Reading an acidic, greasy patch on Cmr5: antibody variants one at a time

How does an antibody hold a surface that is oily in one spot and negatively charged in the next? That is the problem posed by this site on the type III-B CRISPR protein Cmr5 from Lentisphaerota. The patch combines a loop, running roughly from Arg71 to Glu79, with neighbouring helices. Leu72, Leu74, Ala94 and Val95 offer greasy surface, while Asp68, Glu75, Glu86 and Glu91 supply negative charge. A good binder has to bury the first group and answer the second.

The structures and the affinity effects described here are all computed predictions, and no experiment has yet tested them.

Target, Cmr5: MNLEQIRAHNALTATQNPDRRLRGEYVKKIPAMIIQNGLLGAIAFALGKKDNDYKNIFSAVLTHLSSDQIRLNLETQPEALEVFLEALAGESSAVLRAITTETLAYLNYLRRFVAKEE

The binder is an antibody Fv with a heavy chain (HC) and a light chain (LC). Residues are numbered sequentially along each chain, not by an antibody scheme. Binder residues carry an HC or LC label; those without one belong to the target.

Starting binder, HC then LC: VH: EVQLQQSGAELVRPGASVKLSCTASGFTFTSSSIHWVKQRPEQGLEWIGRILPSNGDTRYAPKFQDKATITADTSSNTAYLQLSSLTSEDTAVYYCTRNKLGSLPRFDYWGQGTTLTVSS VL: DIQMTQTTSSLSASLGDRVTISCRASQDVGSRVNWYQQKPDGTVKLLIYYASELQSGVPSRFSGSGSGTDYSLTISNLEQEDIATYFCQQNYNRPLTFGGGTKLEIK

The predicted pose of the binder on its target:
């Protein structure tokens, strides 16, 4: 599969996870949040919320980023959002941009598929 | 101070098994992956595999899939490399090294290495 | 598996020199190349990651460059402590693979 197919497949799979409900209204907000405040700011915002709606979306993102198929080889876990934030805080700009670019590309598919699966 | 302290040199016979250890200090063990690397003079550096201590998830290079078993004990901050059915080809220096979770793999801290000699 | 080739196995240079160590990947690795220094006592340090990013605490006389399949490590103003073997490594795909190493000696 090419990279676009992998992004789409992982996004569709994430919408089918009964343990991490994704809400389209929240998925739509995250790309703008990342563009305006950066990936770190968006994750920090999600961690500050009492409910899991934004955290579930970032768990889907982490699952994608750690996929062997996307050739990013990012070592992370869906449940380790705080650990991920700490690592990104110490990361070089070039690597942070690579991770952010892939995150935004994945979210493009995720928001389309979340509406279809609701 | 980040340290990876490896177990001492081993001299073993062909056909035996050995278990090498790598004890971490100065960082949160469950916020890293632990990787193992083999070094022989003629063969250079070879990546064996890695473990995520937080959940025990492992990945191996294909050539080591049936040779190596990587484990971790979070209560002692120690990762292990077990090598089975030893032959002279297993004679090498073995390093443990780490990558922070959330990062692209790069090995910012290395253990001092453990020399394994397999001799009849 | 992605092969990383360092065609120069040994290199001799004088204090103060600038040297460049080359590394070629068997396919495009998207700048996913790290460089390590191994001292004669076996101590290993990360120097460069993501082709050109300098690791914290590494002197600025070390730099990395390249893209696609061709990468290099440059050491300017060589010092005695730079006696070591230098390895490139790709993290684009598993298994992670290293170049064969380039041993640097100061004459």
């Amino acid at each position: 599969m090419n990279l676009e197919q992998i992004r789409a497949h992982n996004a569709l799979t994430a919408t089918q996870n009964p343990d991490r409900r994704l809400r389209g209204e929240y998925v739509k907000k995250i790309p703008a949040m990342i563009i305006q405040n950066g990936l770190l700011g968006a994750i920090a915002f999600a961690l500050g919320k009492k409910d899991n709606d934004y955290k579930n979306i970032f768990s889907a993102v982490l699952t994608h980023l750690s996929s062997d198929q996307i050739r990013l080889n990012l070592e992370t876990q869906p449940e380790a959002l705080e650990v991920f934030l700490e690592a990104l805080a110490g990361e070089s700009s070039a690597v942070l941009r690579a991770i952010t670019t892939e995150t935004l590309a994945y979210l493009n598919y995720l928001r389309r598929f979340v509406a279809k699966e609701e | 101070e980040v340290q990876l302290q490896q177990s001492g040199a081993e001299l073993v016979r062909p056909g035996a098994s050995v278990k090498l250890s790598c004890t971490a200090s100065g960082f949160t063990f469950t916020s890293s992956s632990i990787h193992w690397v083999k070094q022989r003079p003629e063969q250079g550096l070879e990546w064996i595999g890695r473990i995520l201590p937080s959940n025990g998830d492992t990945r191996y290079a294909p050539k080591f899939q049936d040779k190596a078993t990587i484990t971790a004990d979070t209560s002692s901050n120690t990762a292990y490399l077990q090598l089975s059915s030893l032959t002279s080809e297993d004679t090498a220096v073995y390093y443990c090294t780490r990558n922070k979770l959330g990062s692209l793999p790069r090995f910012d801290y290395w253990g001092q290495g453990t020399t394994l000699t397999v001799s009849s | 598996d992605i092969q990383m080739t360092q065609t120069t196995s040994s290199l001799s240079a004088s204090l103060g020199d600038r040297v460049t160590i080359s590394c070629r990947a068997s396919q495009d690795v998207g700048s996913r190349v790290n460089w390590y220094q191994q001292k004669p006592d076996g101590t290993v340090k990360l120097l460069i990651y993501y082709a050109s990013e300098l690791q914290s605490g590494v002197p600025s006389r070390f730099s990395g460059s390249g893209s696609g399949t061709d990468y290099s490590l440059t050491i300017s103003n060589l010092e005695q402590e730079d006696i070591a073997t230098y390895f490139c490594q790709q993290n684009y795909n598993r298994p992670l693979t290293f170049g064969g190493g380039t041993k640097l000696e100061i004459k």

In the starting model, HC Arg50 forms a salt bridge with Glu75, HC Arg59 and LC Arg94 both pair with Asp68, and HC Arg106 pairs with Glu91. HC Leu104 sits among the greasy residues, and LC Tyr49 and LC Tyr50 cover the helix near Val95. This is the first current lead, and each variant is judged against the lead of its moment.

The first variant changes HC leucine 104 to valine, in the third heavy-chain loop (CDR-H3). It is expected to reduce affinity. The leucine touches Leu72, Leu74 and Val95, whereas the valine reaches only Val95, although its backbone gains a hydrogen bond to Glu91. The likely reason is size: the shorter side chain fills less of the greasy pocket. The lead stays as it was.

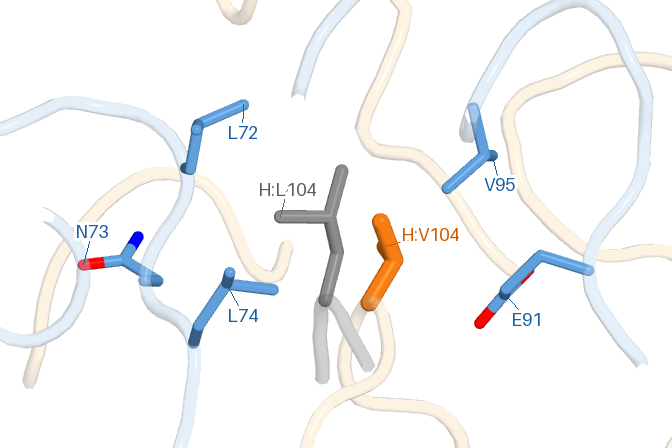
HC leucine 104 to valine, with target residues Leu72, Leu74, Glu91 and Val95; the old side chain is gray, the new one orange and the target blue. Only one of the repeated predictions is pictured each time, with dashes for its possible hydrogen bonds; some don't hold up in repeat predictions, and the text doesn't count them.

Three positions earlier in the same loop, HC leucine 101 becomes arginine. This replacement, too, is expected to reduce affinity. The leucine lies against Glu75, so a positive charge looks reasonable on paper, yet the modelled arginine rests on Gln77 and forms no salt bridge. HC Leu52 also loses its contact with Gln77, and LC Arg94 its hydrogen bond to Asn73. Perhaps the arginine gives up greasy contact without gaining a charge partner in return. The lead is unchanged.

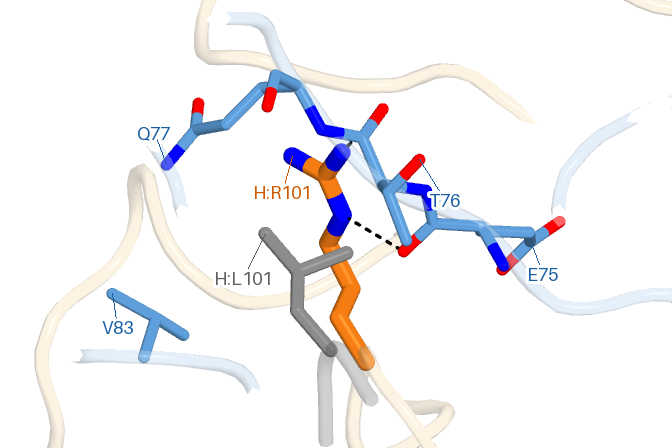
HC leucine 101 to arginine, with target residues Glu75, Thr76, Gln77 and Val83.

On the light chain, tyrosine 50 to valine alters CDR-L2, where the tyrosine covers Ala94 and Val95. The predicted result is reduced affinity. The valine still meets Val95 and picks up Ser92, but Ala94 is lost, and so are several heavy-chain contacts, including the HC Ser103 hydrogen bond to Glu91. A plausible reading is that valine is too small to replace the broad aromatic surface. The variant is set aside.

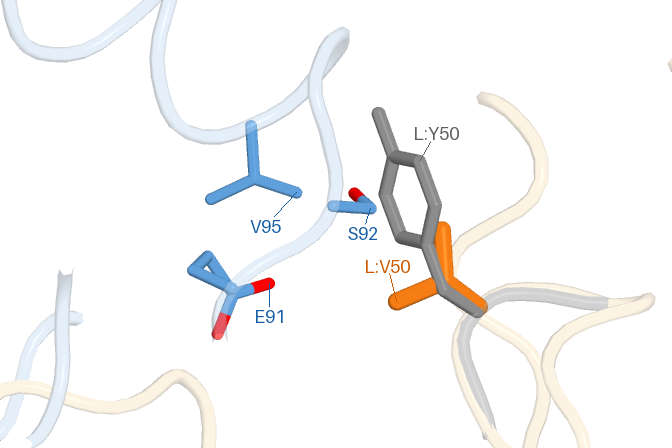
LC tyrosine 50 to valine, with target residues Glu91, Ser92 and Val95; the old binder is laid onto the new pose.

Next comes HC serine 31 to lysine, in CDR-H1 at the edge of the interface. This variant is expected to enhance affinity. The serine makes only a marginal approach to Val83. The lysine lies along Val83 and forms a salt bridge with Glu86, while HC Leu101 gains contact with Val83 as well. Opposite charges probably account for much of the benefit, since Glu86 had no partner before. The variant becomes the current lead, and lysine 31 is carried forward.

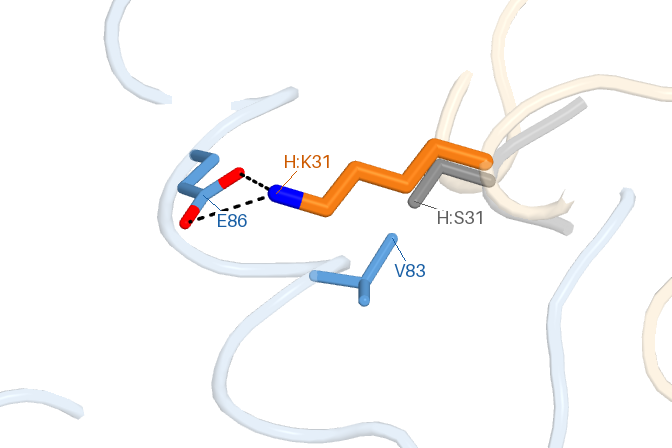
HC serine 31 to lysine, with target residues Val83 and Glu86.

A double variant follows in CDR-H3: HC serine 103 to asparagine together with HC leucine 104 to isoleucine. The pair is expected to reduce affinity. Asparagine 103 keeps the backbone pairing with Glu75 but loses the serine's hydrogen bond to Glu91. Isoleucine 104 keeps Val95 but no longer touches Leu72 or Leu74. A new hydrogen bond from LC Asn93 to Arg71 does not appear to compensate. Both changes cost contacts, so this variant cannot say which matters more. The lead stands.

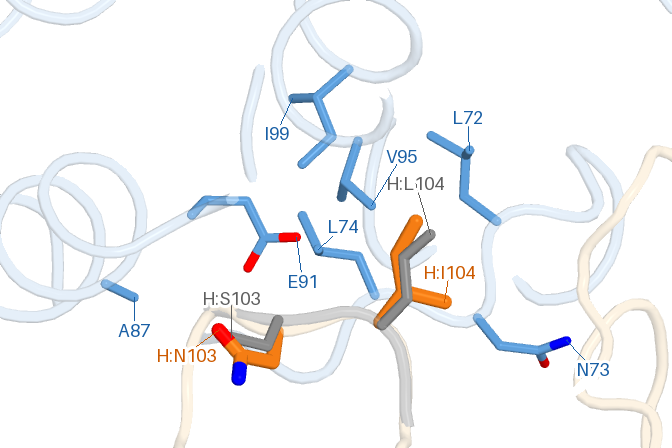
HC serine 103 to asparagine and HC leucine 104 to isoleucine, with target residues Leu72, Leu74, Glu91 and Val95.

Another pair changes HC leucine 101 to phenylalanine and HC glycine 102 to aspartate. Affinity is again expected to fall. The phenylalanine keeps the leucine's contacts with Glu75, Thr76 and Val83 and adds Gln77; the aspartate keeps the glycine's backbone pairing with Glu75 and touches Phe84. The losses lie elsewhere: HC Lys31 lets go of Glu86, HC Ser103 gives up its backbone pairing with Glu75, and HC Leu104 leaves Leu74. One possible factor is the added negative charge in an already acidic neighbourhood, but the two replacements are not separated. Neither is kept.

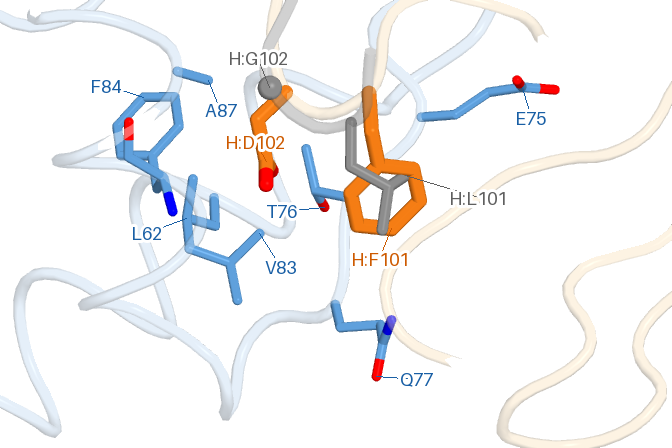
HC leucine 101 to phenylalanine and HC glycine 102 to aspartate, with target residues Glu75, Thr76, Gln77, Val83 and Phe84.

In CDR-H2, HC serine 54 to glycine removes a small polar side chain. The variant is expected to leave affinity about the same. The serine's hydrogen bond to Gln77 disappears, and the glycine hardly meets the target at all. That suggests the bond contributes little in the model. With no clear gain, the lead keeps its serine.

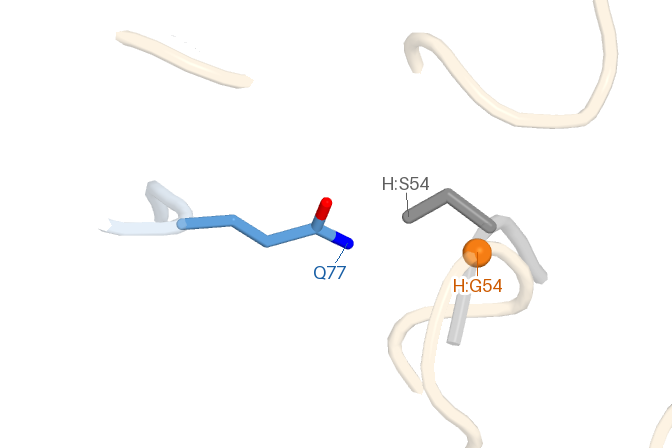
HC serine 54 to glycine, with target residue Gln77.

At the far end of CDR-H3, HC arginine 106 to serine takes away a charged side chain. It is expected to reduce affinity sharply. The arginine forms a salt bridge with Glu91; the serine has no steady contact with the target. Serine is uncharged and shorter, so Glu91 is probably left without its ionic partner. The arginine stays.

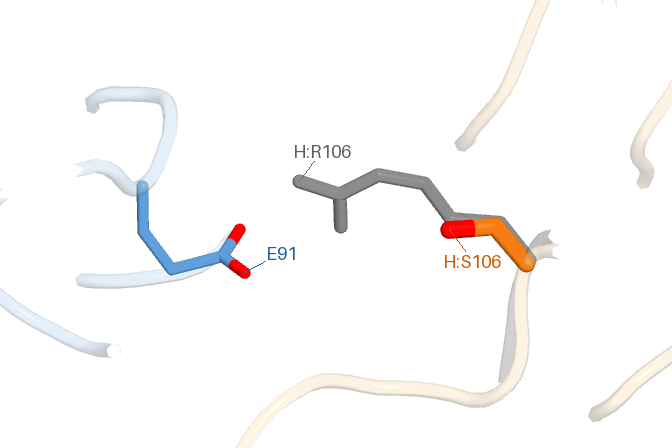
HC arginine 106 to serine, with target residue Glu91.

Position 54 returns with a much larger side chain: HC serine 54 to tyrosine. This time the replacement is expected to enhance affinity. In place of the serine's hydrogen bond to Gln77, the tyrosine bonds to the backbone of Thr76 and lies against Gln77. HC Leu52 gains Glu75, though HC Leu101 loses Val83, HC Ser103 its backbone pairing with Glu75, and HC Pro105 its contact with Glu75. Tyrosine's combination of size and polarity may outweigh those losses. It joins lysine 31 in the new current lead.

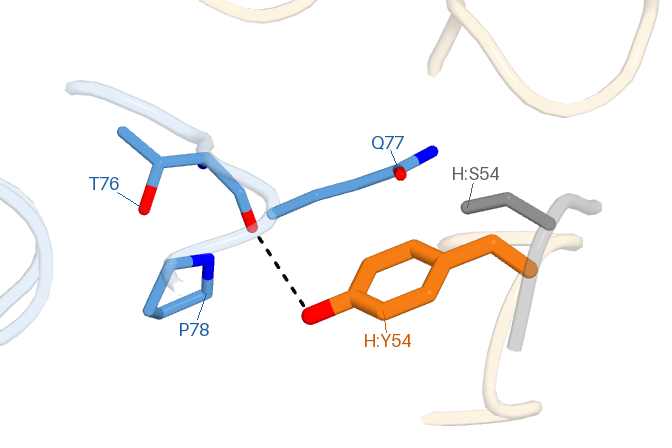
HC serine 54 to tyrosine, with target residues Thr76, Gln77 and Pro78.

The next variant pairs HC tyrosine 54 to methionine with HC serine 103 to aspartate. Affinity is expected to drop sharply. In the lead, the tyrosine holds Thr76 and Gln77 while the serine bonds to Glu91. The variant's model is too uncertain to assign contacts to either new residue, so the structure cannot explain the fall. Aspartate near Glu91 would bring like charges together, which may contribute, but the methionine changes at the same time. The lead remains.

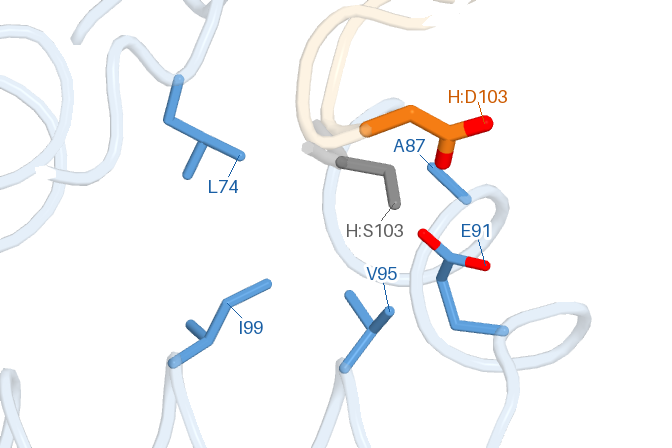
HC serine 103 to aspartate, from the variant that also changes HC tyrosine 54 to methionine, with target residues Leu74, Glu91 and Val95.

One replacement on each chain comes next: HC proline 105 to isoleucine and LC arginine 94 to histidine. Together they are expected to enhance affinity. The proline touches Asn73; the isoleucine touches both Asn73 and Glu75. On the light chain, the arginine's salt bridge with Asp68 and hydrogen bond to Asn73 give way to a histidine that only grazes those residues. The isoleucine's wider contact could help, but the histidine's part is unexplained, and nothing here divides the credit. Both replacements enter the current lead.

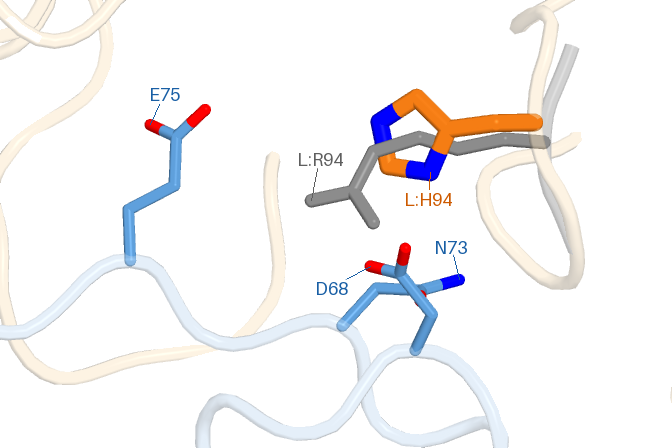
LC arginine 94 to histidine, from the variant that also changes HC proline 105 to isoleucine, with target residues Asp68, Asn73 and Glu75.

HC leucine 104 to isoleucine now appears alone. It is expected to reduce affinity. The leucine touches Leu72 and Val95 in this lead, and the isoleucine keeps only Val95. HC Ile105 gains a backbone pairing with Asn73, but HC Tyr54 loses its bond to Thr76 and HC Ser103 its bond to Glu91. Since isoleucine is as greasy as leucine, the difference probably lies in shape rather than polarity. Leucine 104 stays.

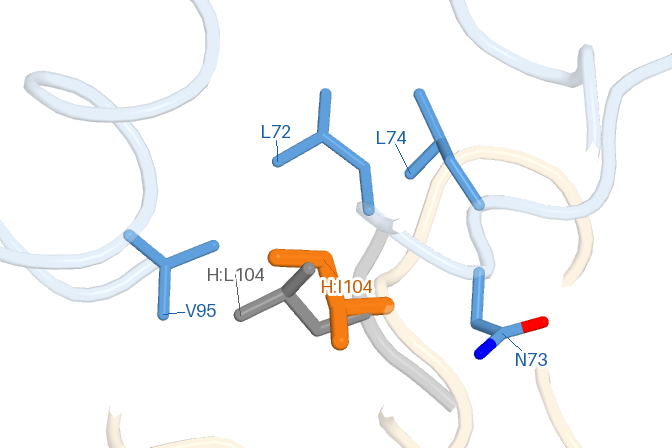
HC leucine 104 to isoleucine, with target residues Leu72, Asn73, Leu74 and Val95.

A further pair joins HC serine 33 to asparagine with LC tyrosine 92 to glutamate. The prediction is a sharp reduction in affinity. Asparagine 33 trades the serine's hydrogen bond to Glu75 for one to that residue's backbone. Glutamate 92 keeps the tyrosine's contact with Arg71 and backbone bond to Asn73, and even adds a salt bridge with Arg71. Elsewhere, HC His35 loses its bond to Glu75 and HC Tyr54 its bond to Thr76. Those losses fit the direction of the result but do not clearly explain its size, and the two replacements cannot be told apart. The lead is kept.

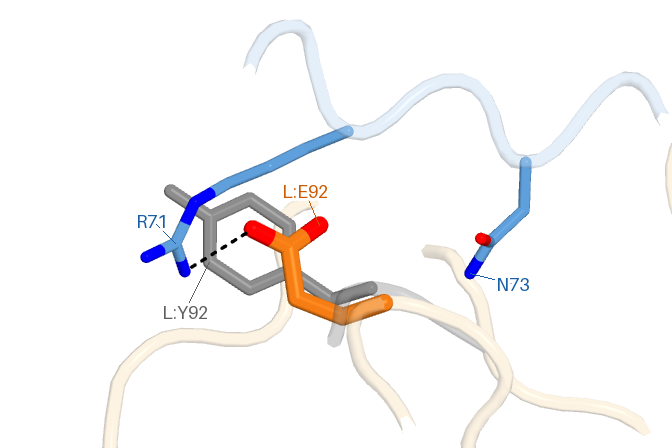
LC tyrosine 92 to glutamate, from the variant that also changes HC serine 33 to asparagine, with target residues Arg71 and Asn73.

In CDR-L1, LC arginine 32 to phenylalanine swaps a charged side chain for an aromatic one. It is expected to reduce affinity. The arginine's hydrogen bond to the backbone of Arg71 is replaced by contact with Leu72. HC Leu104 gains Leu74, while HC Ser103 loses its bond to Glu91. Phenylalanine cannot make the lost side-chain hydrogen bond, and the extra greasy contact seems not to make up for it. Arginine 32 remains.

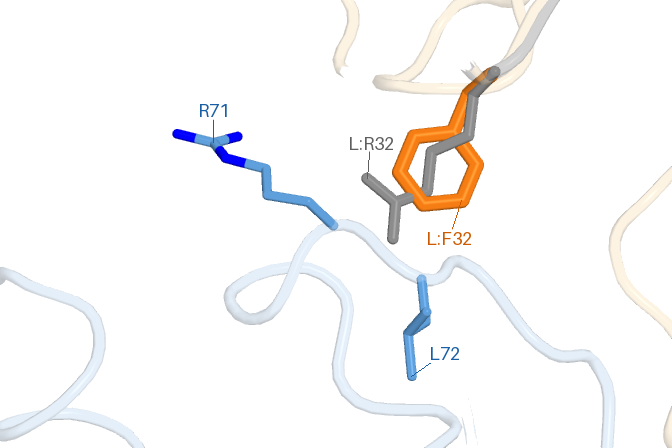
LC arginine 32 to phenylalanine, with target residues Arg71 and Leu72.

The best design is therefore the lead carrying HC Lys31, HC Tyr54, HC Ile105 and LC His94. Compared with the starting binder, it is expected to enhance affinity greatly.

Final binder, HC then LC: VH: EVQLQQSGAELVRPGASVKLSCTASGFTFTKSSIHWVKQRPEQGLEWIGRILPYNGDTRYAPKFQDKATITADTSSNTAYLQLSSLTSEDTAVYYCTRNKLGSLIRFDYWGQGTTLTVSS VL: DIQMTQTTSSLSASLGDRVTISCRASQDVGSRVNWYQQKPDGTVKLLIYYASELQSGVPSRFSGSGSGTDYSLTISNLEQEDIATYFCQQNYNHPLTFGGGTKLEIK

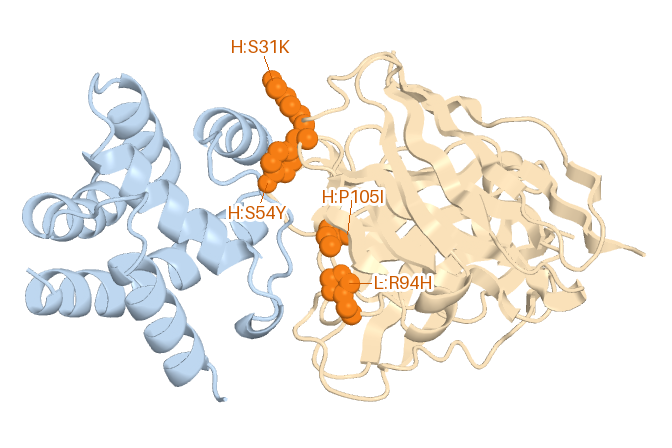
The whole final complex, with the target pale blue, the binder pale orange and the side chains that differ from the start shown as orange spheres.

What does this target want from a binder? The predictions favor positive charge facing its acids: HC Arg106 for Glu91 and HC Lys31 for Glu86. HC Arg50 and HC Arg59 also pair with Glu75 and Asp68, though neither was varied. Charge alone is not enough, as arginine at HC 101 shows; leucine is preferred there, while phenylalanine was tried only alongside aspartate 102. HC 104 wants leucine, with valine and isoleucine both predicted to be weaker. LC 50 favors tyrosine over valine, and LC 32 favors arginine over phenylalanine. HC 54 tolerates serine or glycine but does better with tyrosine.

Other lessons are less certain. Isoleucine at HC 105 and histidine at LC 94 are supported only as a pair. Keeping serine at HC 103 and HC 33, and tyrosine at LC 92, is the cautious choice, because their replacements were tested only in combinations. What the predictions advise against most clearly is removing the arginine that meets Glu91 or trimming the greasy contacts around Val95. Adding acids to the binder also looks risky, although each one tried came with another change.